Side-chain changes in a nanobody against a low molecular weight protein arginine phosphatase

Target, the phosphatase from a Bacillota bacterium: MRKILMVCTGNTCRSAMAAALFKKYAAERQIEVMVDSAGLHAFGSEPASPQAQTVMQEHGIDLSGHRSKQVDFDLLDQYDLILTMTQDHKRYILNLRPDLANKVFLIKEFAYQERQETNPLNEKMNKADSDVSDPFGQSVAVYHRTATELLQAIEAILDAWQ

Binder, the starting nanobody (VHH): QVQLVESGGGLVQPRGSLRLSCAASGFTLFPASMSWYRQAPGKEREMVSTIRSGGKRINYSDSVKGRFTISRDNAKNTVYLHMNSLKPEDTAVYYCNAKSFSLNPWGQGTQVTVSS

The predicted pose of the binder on its target:
């Protein structure tokens, strides 16, 4: 069973939604995973934002039990794959744990790689499209767009694993 | 220390078969995409085959499609290339590569020679 960690800054928006979406759609595909989430600068034990809870409920997900937590860098070894929302998140982790270089990816770049029909030398994703923008403090409509972006990446990964 | 080591190369007659192995140490194959490349004397290194992290999505170059089969064994931390119906044009050094966006190690290569 693959163990996956979703990472954003506060663990109340992007990574909370990503973990919930990944769990749901993996289960629908009968793919066994353990999915967790954490933040690089989380205040700890905060609920998911109201907008994240609203959007996830539209996907049939009750996120009301989510509580934010700080990444524990000493415990990252337990995960087989660590998916970050932005390039800065990935760089932050790898500055402190360079030994994890083989399992830390930007979620959209990992999805792009899993989708590729060929693997030519030096193939790269467009950097302008690589980050999942922070919806914090914005409307439910922005959270819908964020959830759509996350789900597109998640479906590409899960389809490659079927 | 992160390392890939290829083995199983050698001299073989046309229409023969070989199985190459690529053993990884210092990291686990998942979640890396794994590839075989080859380089003939005087030519650029070219992709032969790629296998994605889940072991289900596979690509082959047109020159080897139908003759070569890539697979991965997570329990042995090893990738294989089974080569059938070998031709003199397949003569090359074969390299294993792990592609992750943070880590892209290469092996030292194993020589395959198909003599006429």
């Amino acid at each position: 069973m693959r163990k996956i960690l979703m990472v954003c800054t506060g663990n109340t928006c992007r990574s909370a939604m990503a973990a919930a979406l990944f769990k749901k759609y993996a289960a629908e595909r009968q793919i066994e995973v353990m999915v967790d989430s954490a933040g690089l600068h989380a205040f700890g034990s905060e609920p998911a934002s109201p907008q994240a809870q609203t959007v996830m409920q539209e996907h049939g997900i009750d996120l009301s039990g989510h509580r934010s937590k700080q990444v524990d860098f000493d415990l990252l070894d337990q995960y087989d794959l660590i998916l970050t929302m932005t390039q800065d998140h990935k760089r932050y982790i790898l500055n402190l744990r360079p030994d994890l270089a083989n399992k830390v990816f930007l979620i959209k770049e990992f999805a792009y790689q899993e989708r590729q029909e060929t693997n030519p030398l030096n193939e790269k994703m467009n950097k302008a499209d690589s980050d999942v923008s922070d919806p914090f403090g914005q409307s439910v409509a922005v959270y819908h767009r964020t959830a759509t972006e996350l789900l597109q990446a998640i479906e590409a990964i899960l389809d490659a694993w079927q | 220390q992160v390392q890939l080591v290829e083995s199983g190369g050698g001299l073989v007659q046309p229409r023969g078969s070989l199985r190459l192995s690529c053993a990884a140490s210092g990291f686990t194959l998942f979640p890396a995409s794994m590839s075989w490349y080859r380089q003939a004397p005087g030519k650029e290194r070219e992709m032969v085959s790629t296998i994605r992290s889940g072991g289900k999505r596979i690509n082959y170059s047109d020159s080897v499609k139908g003759r070569f089969t890539i697979s991965r064994d997570n329990a042995k931390n090893t990738v294989y290339l089974h080569m059938n119906s070998l031709k003199p044009e397949d003569t090359a050094v074969y390299y294993c590569n792990a592609k992750s966006f943070s880590l892209n190690p290469w092996g030292q290569g194993t020589q395959v020679t198909v003599s006429s």

The site centres on a target helix bearing Glu109, Gln113 and Glu114, the loop after it, and nearby Phe105 and Trp161. Initially, the binder's CDR1 lies against a largely hydrophobic patch, CDR2 meets the helix end and loop, and CDR3 reaches toward Phe105. Numbering is sequential along each chain and follows no antibody scheme.

Every structure and effect reported here comes from a computed assessment of the interface, and none is measured. Each design modifies the incumbent, the best design so far, and is compared with it.

Design 1. In CDR2, arginine 57 and asparagine 59 both change to histidine. Arg57 hydrogen-bonds to the backbone of target Glu114 and touches Ala160, while Asn59 bonds to the backbone of target Glu117. With both histidines, the modelled complex seems more loosely bound, and the starting design stays. No reliable pose emerges. The rings may fail to reproduce the backbone bonds, though neither change is tested alone.

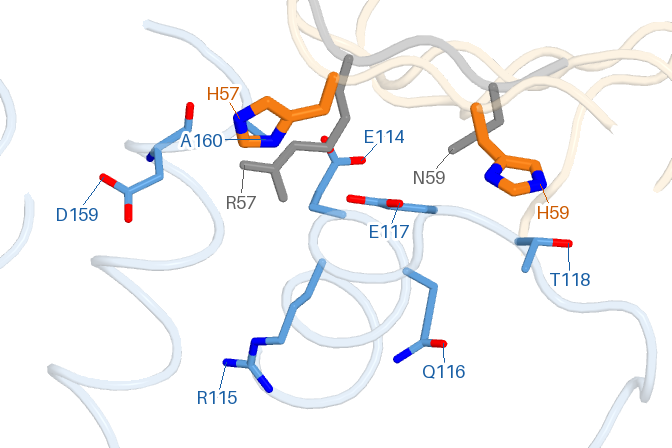
Arginine 57 and asparagine 59 to histidine, with old side chains gray, new ones orange, and target residues including Glu114, Glu117 and Ala160 blue. Only one of the repeated predictions is pictured each time, with dashes for its possible hydrogen bonds; the text follows the consensus of the predictions, so the two can differ.

Design 2. Glycine 54 changes to leucine in CDR2, and serine 102 to asparagine in CDR3. Gly54 grazes target Arg2, Glu114 and Trp161, and Ser102 rests on target Ala101. The pair is expected to strengthen the complex, and this becomes the incumbent. Leu54 lies against target Trp161, while binder Asn102 hydrogen-bonds to target Lys90 and the backbone of Ala101 and Val104. Either the hydrophobic cover or the longer polar reach could account for the gain.

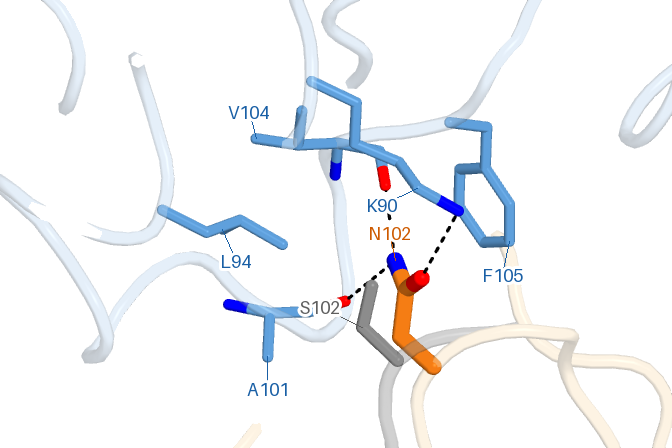
Serine 102 to asparagine, beside target Lys90, Ala101 and Val104.

Design 3. Serine 53 changes to threonine in CDR2, where the serine hydrogen-bonds to target Glu114 and Trp161. This seems to hurt predicted binding badly and is discarded. The binder cannot be placed with confidence. Threonine keeps a hydroxyl, so its extra methyl group may crowd the site or misdirect that hydroxyl.

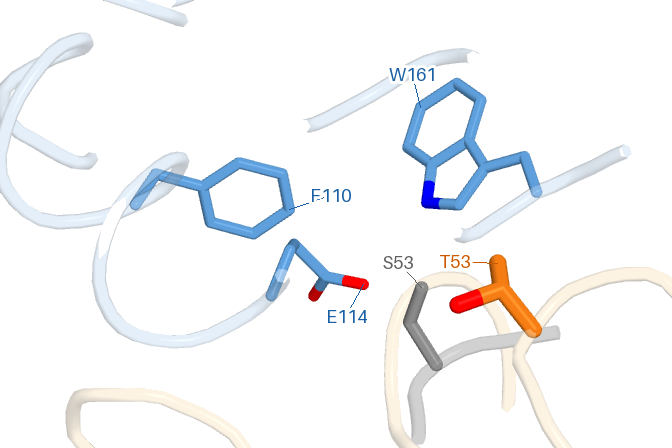
Serine 53 to threonine, near target Phe110, Glu114 and Trp161.

Design 4. Serine 100, a CDR3 residue resting on target Phe105, changes to histidine. With histidine, the modelled complex seems far more loosely bound, and serine stays. The pose is uncertain, but a ring may need more room than this part of the loop offers.

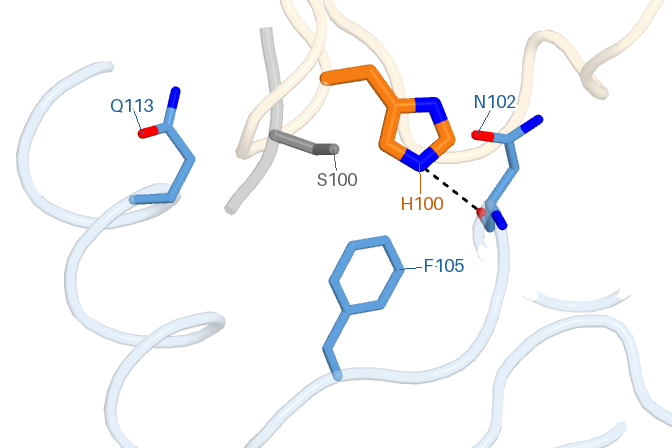
Serine 100 to histidine, with target Asn102, Phe105 and Gln113.

Design 5. Lysine 56 changes to serine in CDR2, and serine 100 to leucine. The old residues touch target Trp161 and Phe105, respectively. The combination is expected to weaken the complex greatly and is dropped. Without a dependable pose, lost lysine packing and crowding by leucine both remain possible causes.

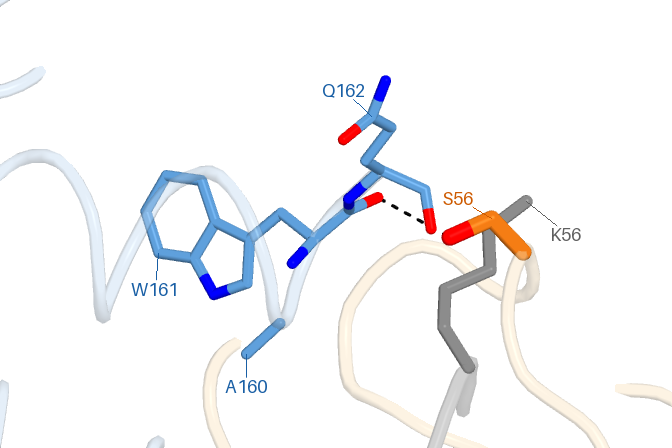
Lysine 56 to serine, beside target Ala160, Trp161 and Gln162.

Design 6. Lysine 99 changes to asparagine in CDR3. The lysine lies against target Pro120 and hydrogen-bonds to its backbone. The change seems to help predicted binding greatly and is carried forward. Asn99 only brushes target Gln113, but binder Phe101 gains packing against target Phe105 and Gln113. The benefit may be indirect, with a shorter, neutral side chain letting CDR3 settle more closely.

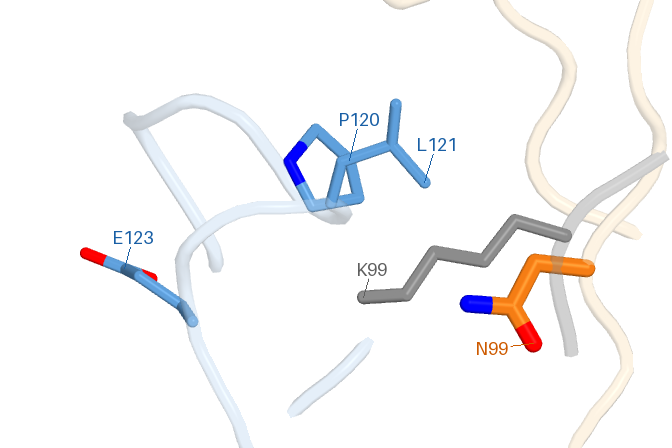
Lysine 99 to asparagine, near target Pro120, Leu121 and Glu123.

Design 7. Phenylalanine 30 changes to tyrosine in CDR1, where the ring contacts target Arg2, Asp80 and Trp161. With tyrosine, the modelled complex seems much more loosely bound, and the incumbent stands. Tyr30 hydrogen-bonds to target Trp161, but the binder shifts, and its Pro31 leaves target Leu81 and Lys103. Accommodating the hydroxyl apparently costs more in CDR1 packing than new CDR2 contacts repay.

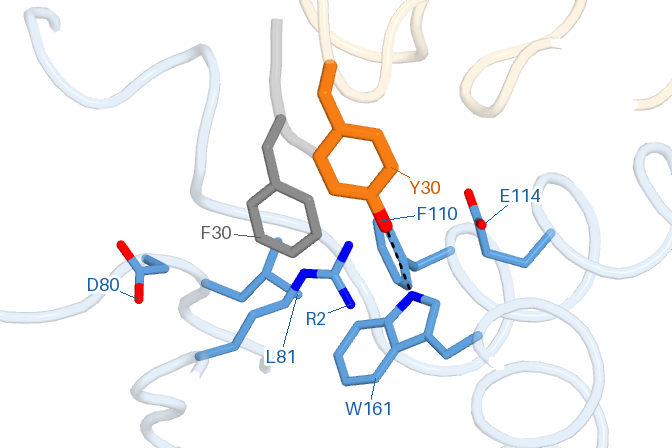
Phenylalanine 30 to tyrosine, among target Arg2, Asp80, Leu81 and Trp161.

Design 8. Serine 33 changes to leucine in CDR1, and asparagine 102 to histidine. Ser33 touches target Gln113, while binder Asn102 bonds to target Lys90 and the backbone of Ala101 and Val104. The pair is expected to weaken the complex severely and is not kept. No trustworthy pose results. Losing the amide's bonds is a plausible cause, but the leucine may also contribute.

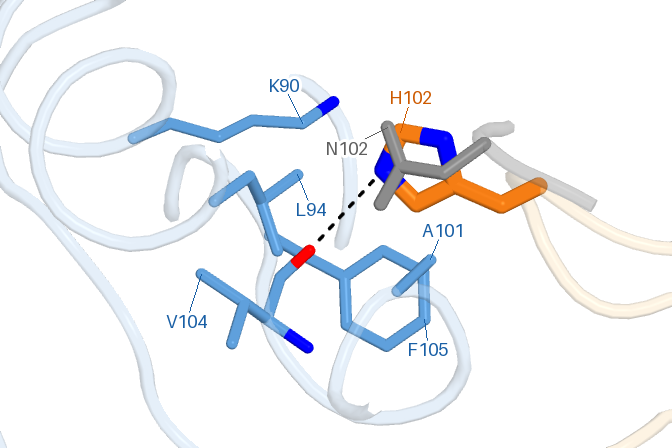
Asparagine 102 to histidine, with target Lys90, Leu94, Ala101 and Val104.

Design 9. Leucine 54 returns to glycine, and serine 100 changes to asparagine. Leu54 touches target Trp161, and Ser100 touches target Asn102 and Phe105. Together they seem to hurt predicted binding badly, and neither is retained. Gly54 hardly reaches the target, and although Asn100 still meets target Phe105, binder Phe101 loses that contact. Binder Thr28 and Pro31 also lose hydrogen bonds, suggesting that the disturbance spreads to CDR1.

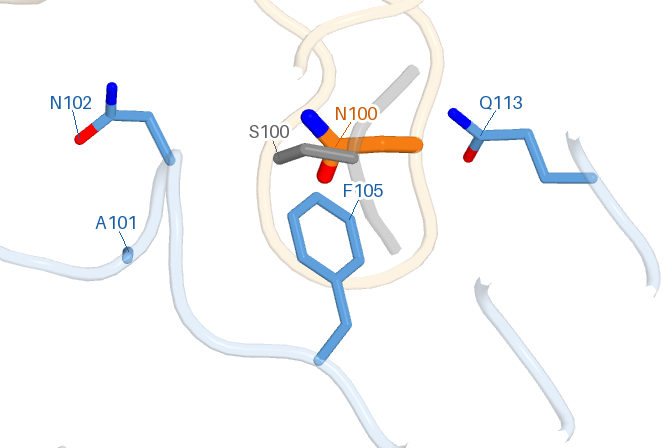
Serine 100 to asparagine, near target Asn102, Phe105 and Gln113.

Design 10. Phenylalanine 101 changes to methionine in CDR3. The ring spans target Phe105, Glu109, Gln113 and Met125. With methionine, the modelled complex seems far more loosely bound, so phenylalanine stays. Met101 keeps only the Glu109 contact, and binder Trp106 parts from target Leu121. A flexible chain probably cannot bridge strand and helix as a broad ring does.

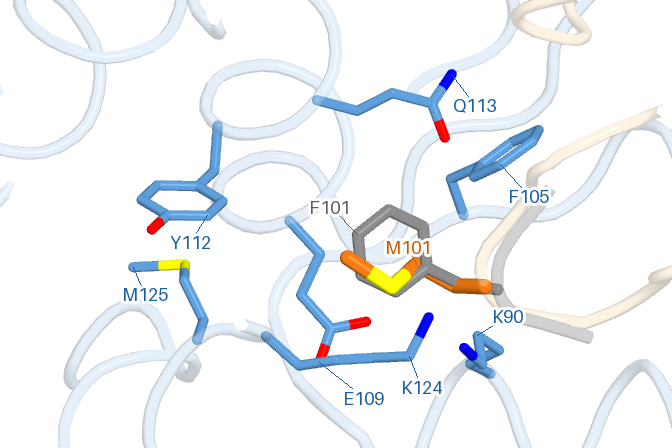
Phenylalanine 101 to methionine, among target Phe105, Glu109, Gln113 and Met125.

Design 11. Serine 100, lying against target Asn102 and Phe105, changes to methionine. This is expected to weaken the complex and is set aside. Met100 touches target Asn102 but no longer Phe105. Extra bulk again appears to fit poorly, although flexibility may soften the penalty.

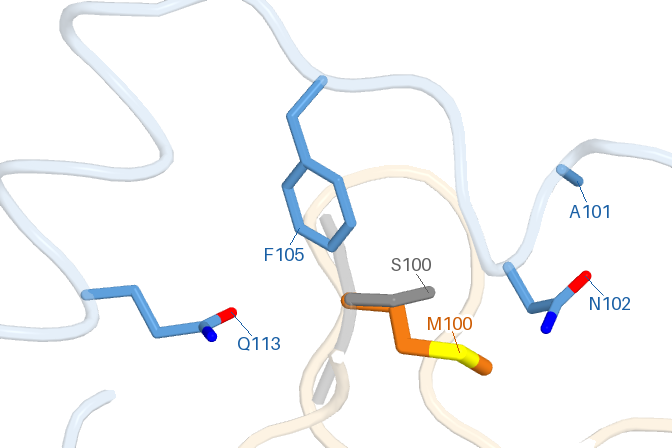
Serine 100 to methionine, beside target Ala101, Asn102 and Phe105.

Design 12. Phenylalanine 30, in contact with target Arg2, Asp80 and Trp161, changes to tryptophan. This seems to hurt predicted binding severely, and the incumbent remains. The binder's placement is unresolved. Taken with the tyrosine result, this suggests a space that suits a phenyl ring and little more.

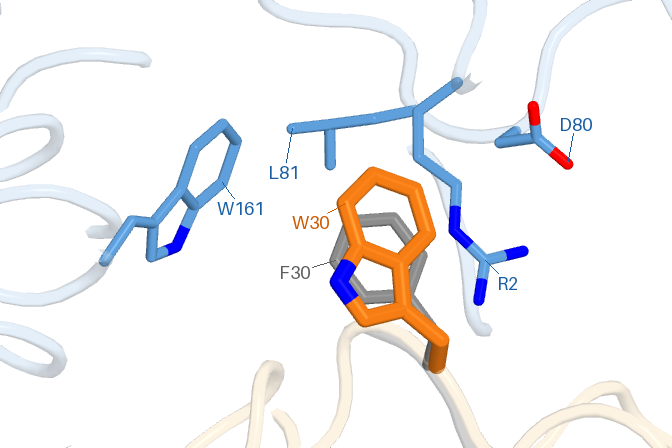
Phenylalanine 30 to tryptophan, with target Arg2, Asp80, Leu81 and Trp161.

Design 13. Serine 53 changes to lysine. The serine bonds to target Glu114 and Trp161, and its backbone also bonds to Glu114. With lysine, the modelled complex seems far more loosely bound, and the change is rejected. No reliable pose is available. Lysine could in principle pair with the glutamate, but, as with threonine, size may be the obstacle.

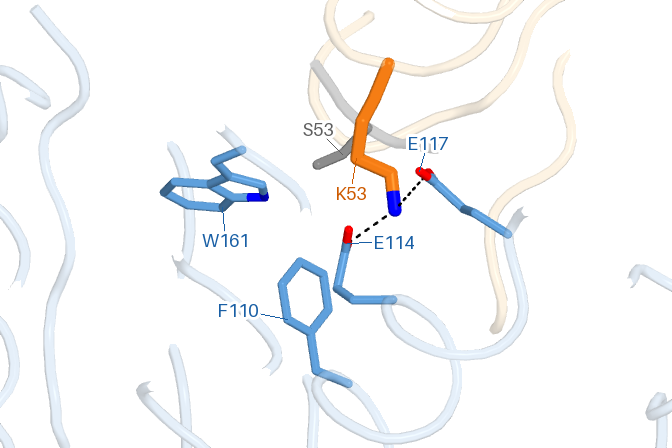
Serine 53 to lysine, near target Glu114, Glu117 and Trp161.

Design 14. Proline 31 changes to valine in CDR1. The proline nestles among target Leu81, Lys103, Phe105 and Phe110, and its backbone bonds to Gln113. Valine is expected to weaken the complex greatly, so proline stays. The new contacts cannot be established. Since valine is also small and hydrophobic, proline's ring shape or backbone restraint probably matters.

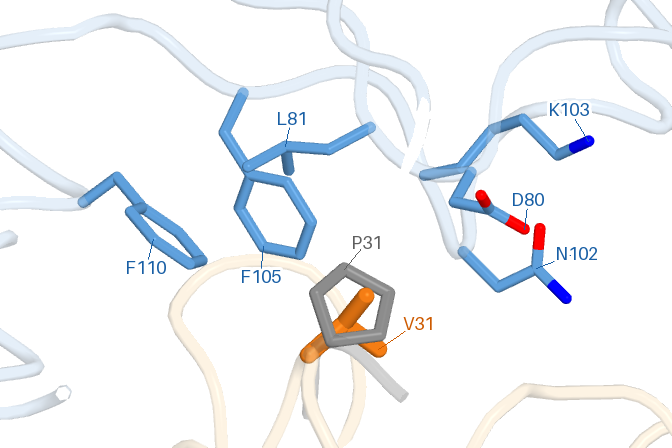
Proline 31 to valine, among target Leu81, Lys103, Phe105 and Phe110.

Design 15. Proline 31, in the same patch around target Leu81 and Phe110, changes to arginine. This seems to hurt predicted binding badly and is discarded. The pose is again uncertain. Arginine removes the backbone restraint and presumably brings unwanted length and charge into a mostly nonpolar space.

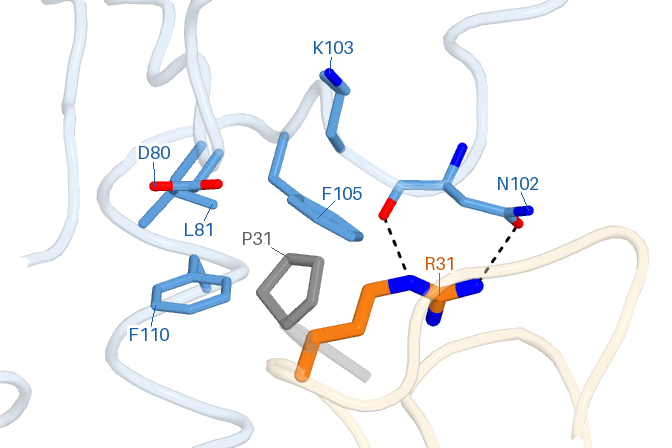
Proline 31 to arginine, with target Asp80, Leu81, Phe105 and Phe110.

Design 16. Serine 33, which touches target Gln113, changes to tyrosine. With tyrosine, the modelled complex seems more tightly bound, and this becomes the incumbent. Tyr33 lies along target Gln113, Gln116 and Thr118 to Pro120, hydrogen-bonding to the backbone from Gln116 to Asn119. Binder Asn97 and Asn99 gain bonds to target Asn119, and binder Thr50 to the Glu117 backbone. Engaging this loop apparently outweighs contacts lost by binder Tyr37 and Arg52.

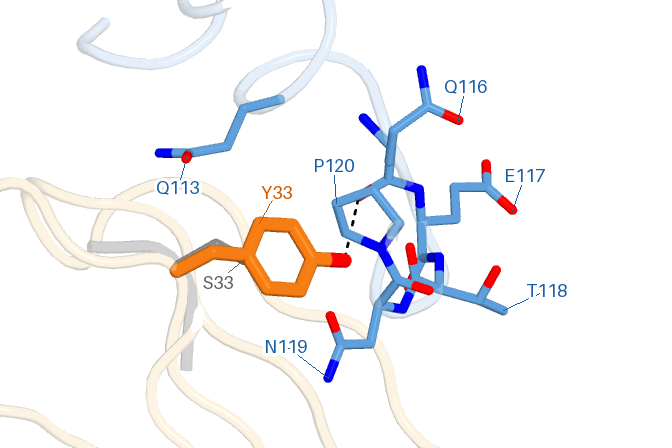
Serine 33 to tyrosine, beside target Gln113 and Gln116 through Pro120.

Design 17. Serine 35 changes to asparagine in CDR1, where the serine only skims target Asn119. This is expected to weaken the complex greatly and is not kept. Asn35 touches and hydrogen-bonds to target Asn119, and binder Tyr37 regains target Leu121, while binder Tyr33 loses its packing against target Thr118. These contacts do not explain so large a loss.

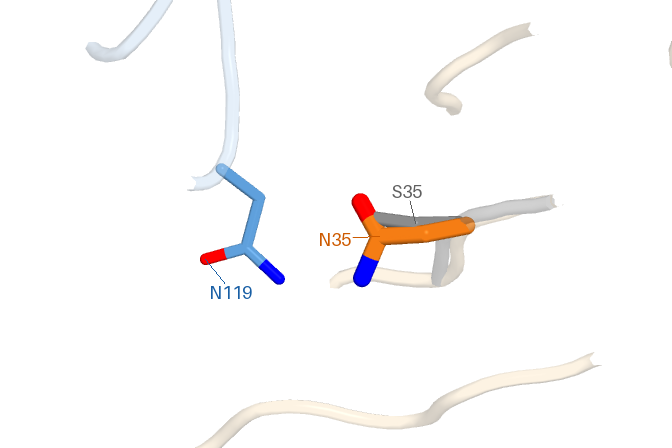
Serine 35 to asparagine, next to target Asn119.

Design 18. Serine 100 changes to alanine, and phenylalanine 101 to leucine. Both old residues touch target Phe105, and Phe101 also meets target Glu109 and Gln113. The pair seems to hurt predicted binding severely, and the incumbent stands. The new residues keep those partners, but binder Pro31 and Ser53 lose backbone bonds to the target helix. Leucine may fill the space less well, or the serine hydroxyl may matter; the effects are not separated.

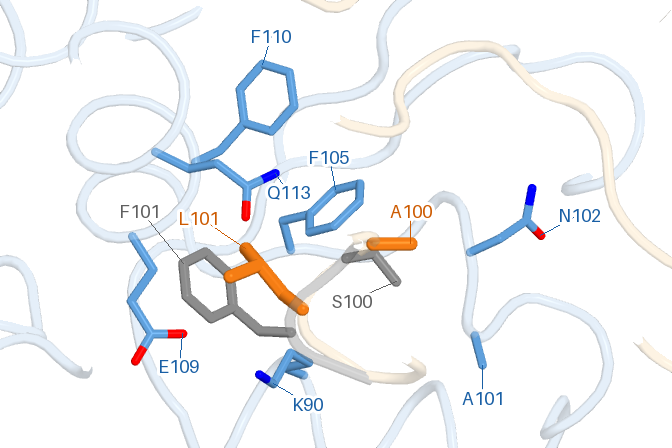
Serine 100 to alanine and phenylalanine 101 to leucine, near target Phe105, Glu109 and Gln113.

The best overall is design 16, which has a confidently modelled interface and is predicted to bind far better than the start. It carries serine 33 to tyrosine, glycine 54 to leucine, lysine 99 to asparagine and serine 102 to asparagine.

Final sequence: QVQLVESGGGLVQPRGSLRLSCAASGFTLFPAYMSWYRQAPGKEREMVSTIRSLGKRINYSDSVKGRFTISRDNAKNTVYLHMNSLKPEDTAVYYCNANSFNLNPWGQGTQVTVSS

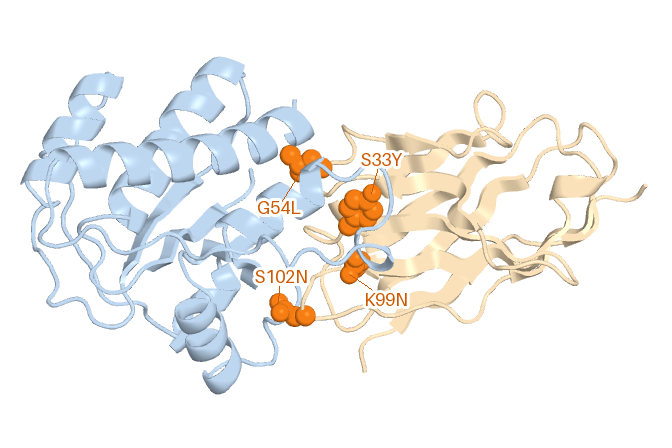
The whole final complex, with the target pale blue, the binder pale orange, and side chains that differ from the start as orange spheres.

Against this target, the predictions favor a closely fitted nonpolar core: binder Phe30 beside target Trp161, Pro31 in the patch around target Leu81 and Phe110, and Phe101 bridging target Phe105 and the helix. They also favor small serines at binder positions 35, 53 and 100, with Ser53 bonding to target Glu114 and Trp161.

Around that core, they favor an aromatic ring with a hydroxyl at binder position 33 to engage the target loop, and short, neutral asparagine over lysine at 99. Hydrophobic Leu54 and hydrogen-bonding Asn102 on the binder are supported as a pair. The predictions disfavor enlarging Phe30 or those serines, replacing Pro31, giving up the ring at 101, and placing histidines at both 57 and 59. A new hydrogen bond alone does not ensure better predicted binding, as binder Tyr30 and Asn35 show.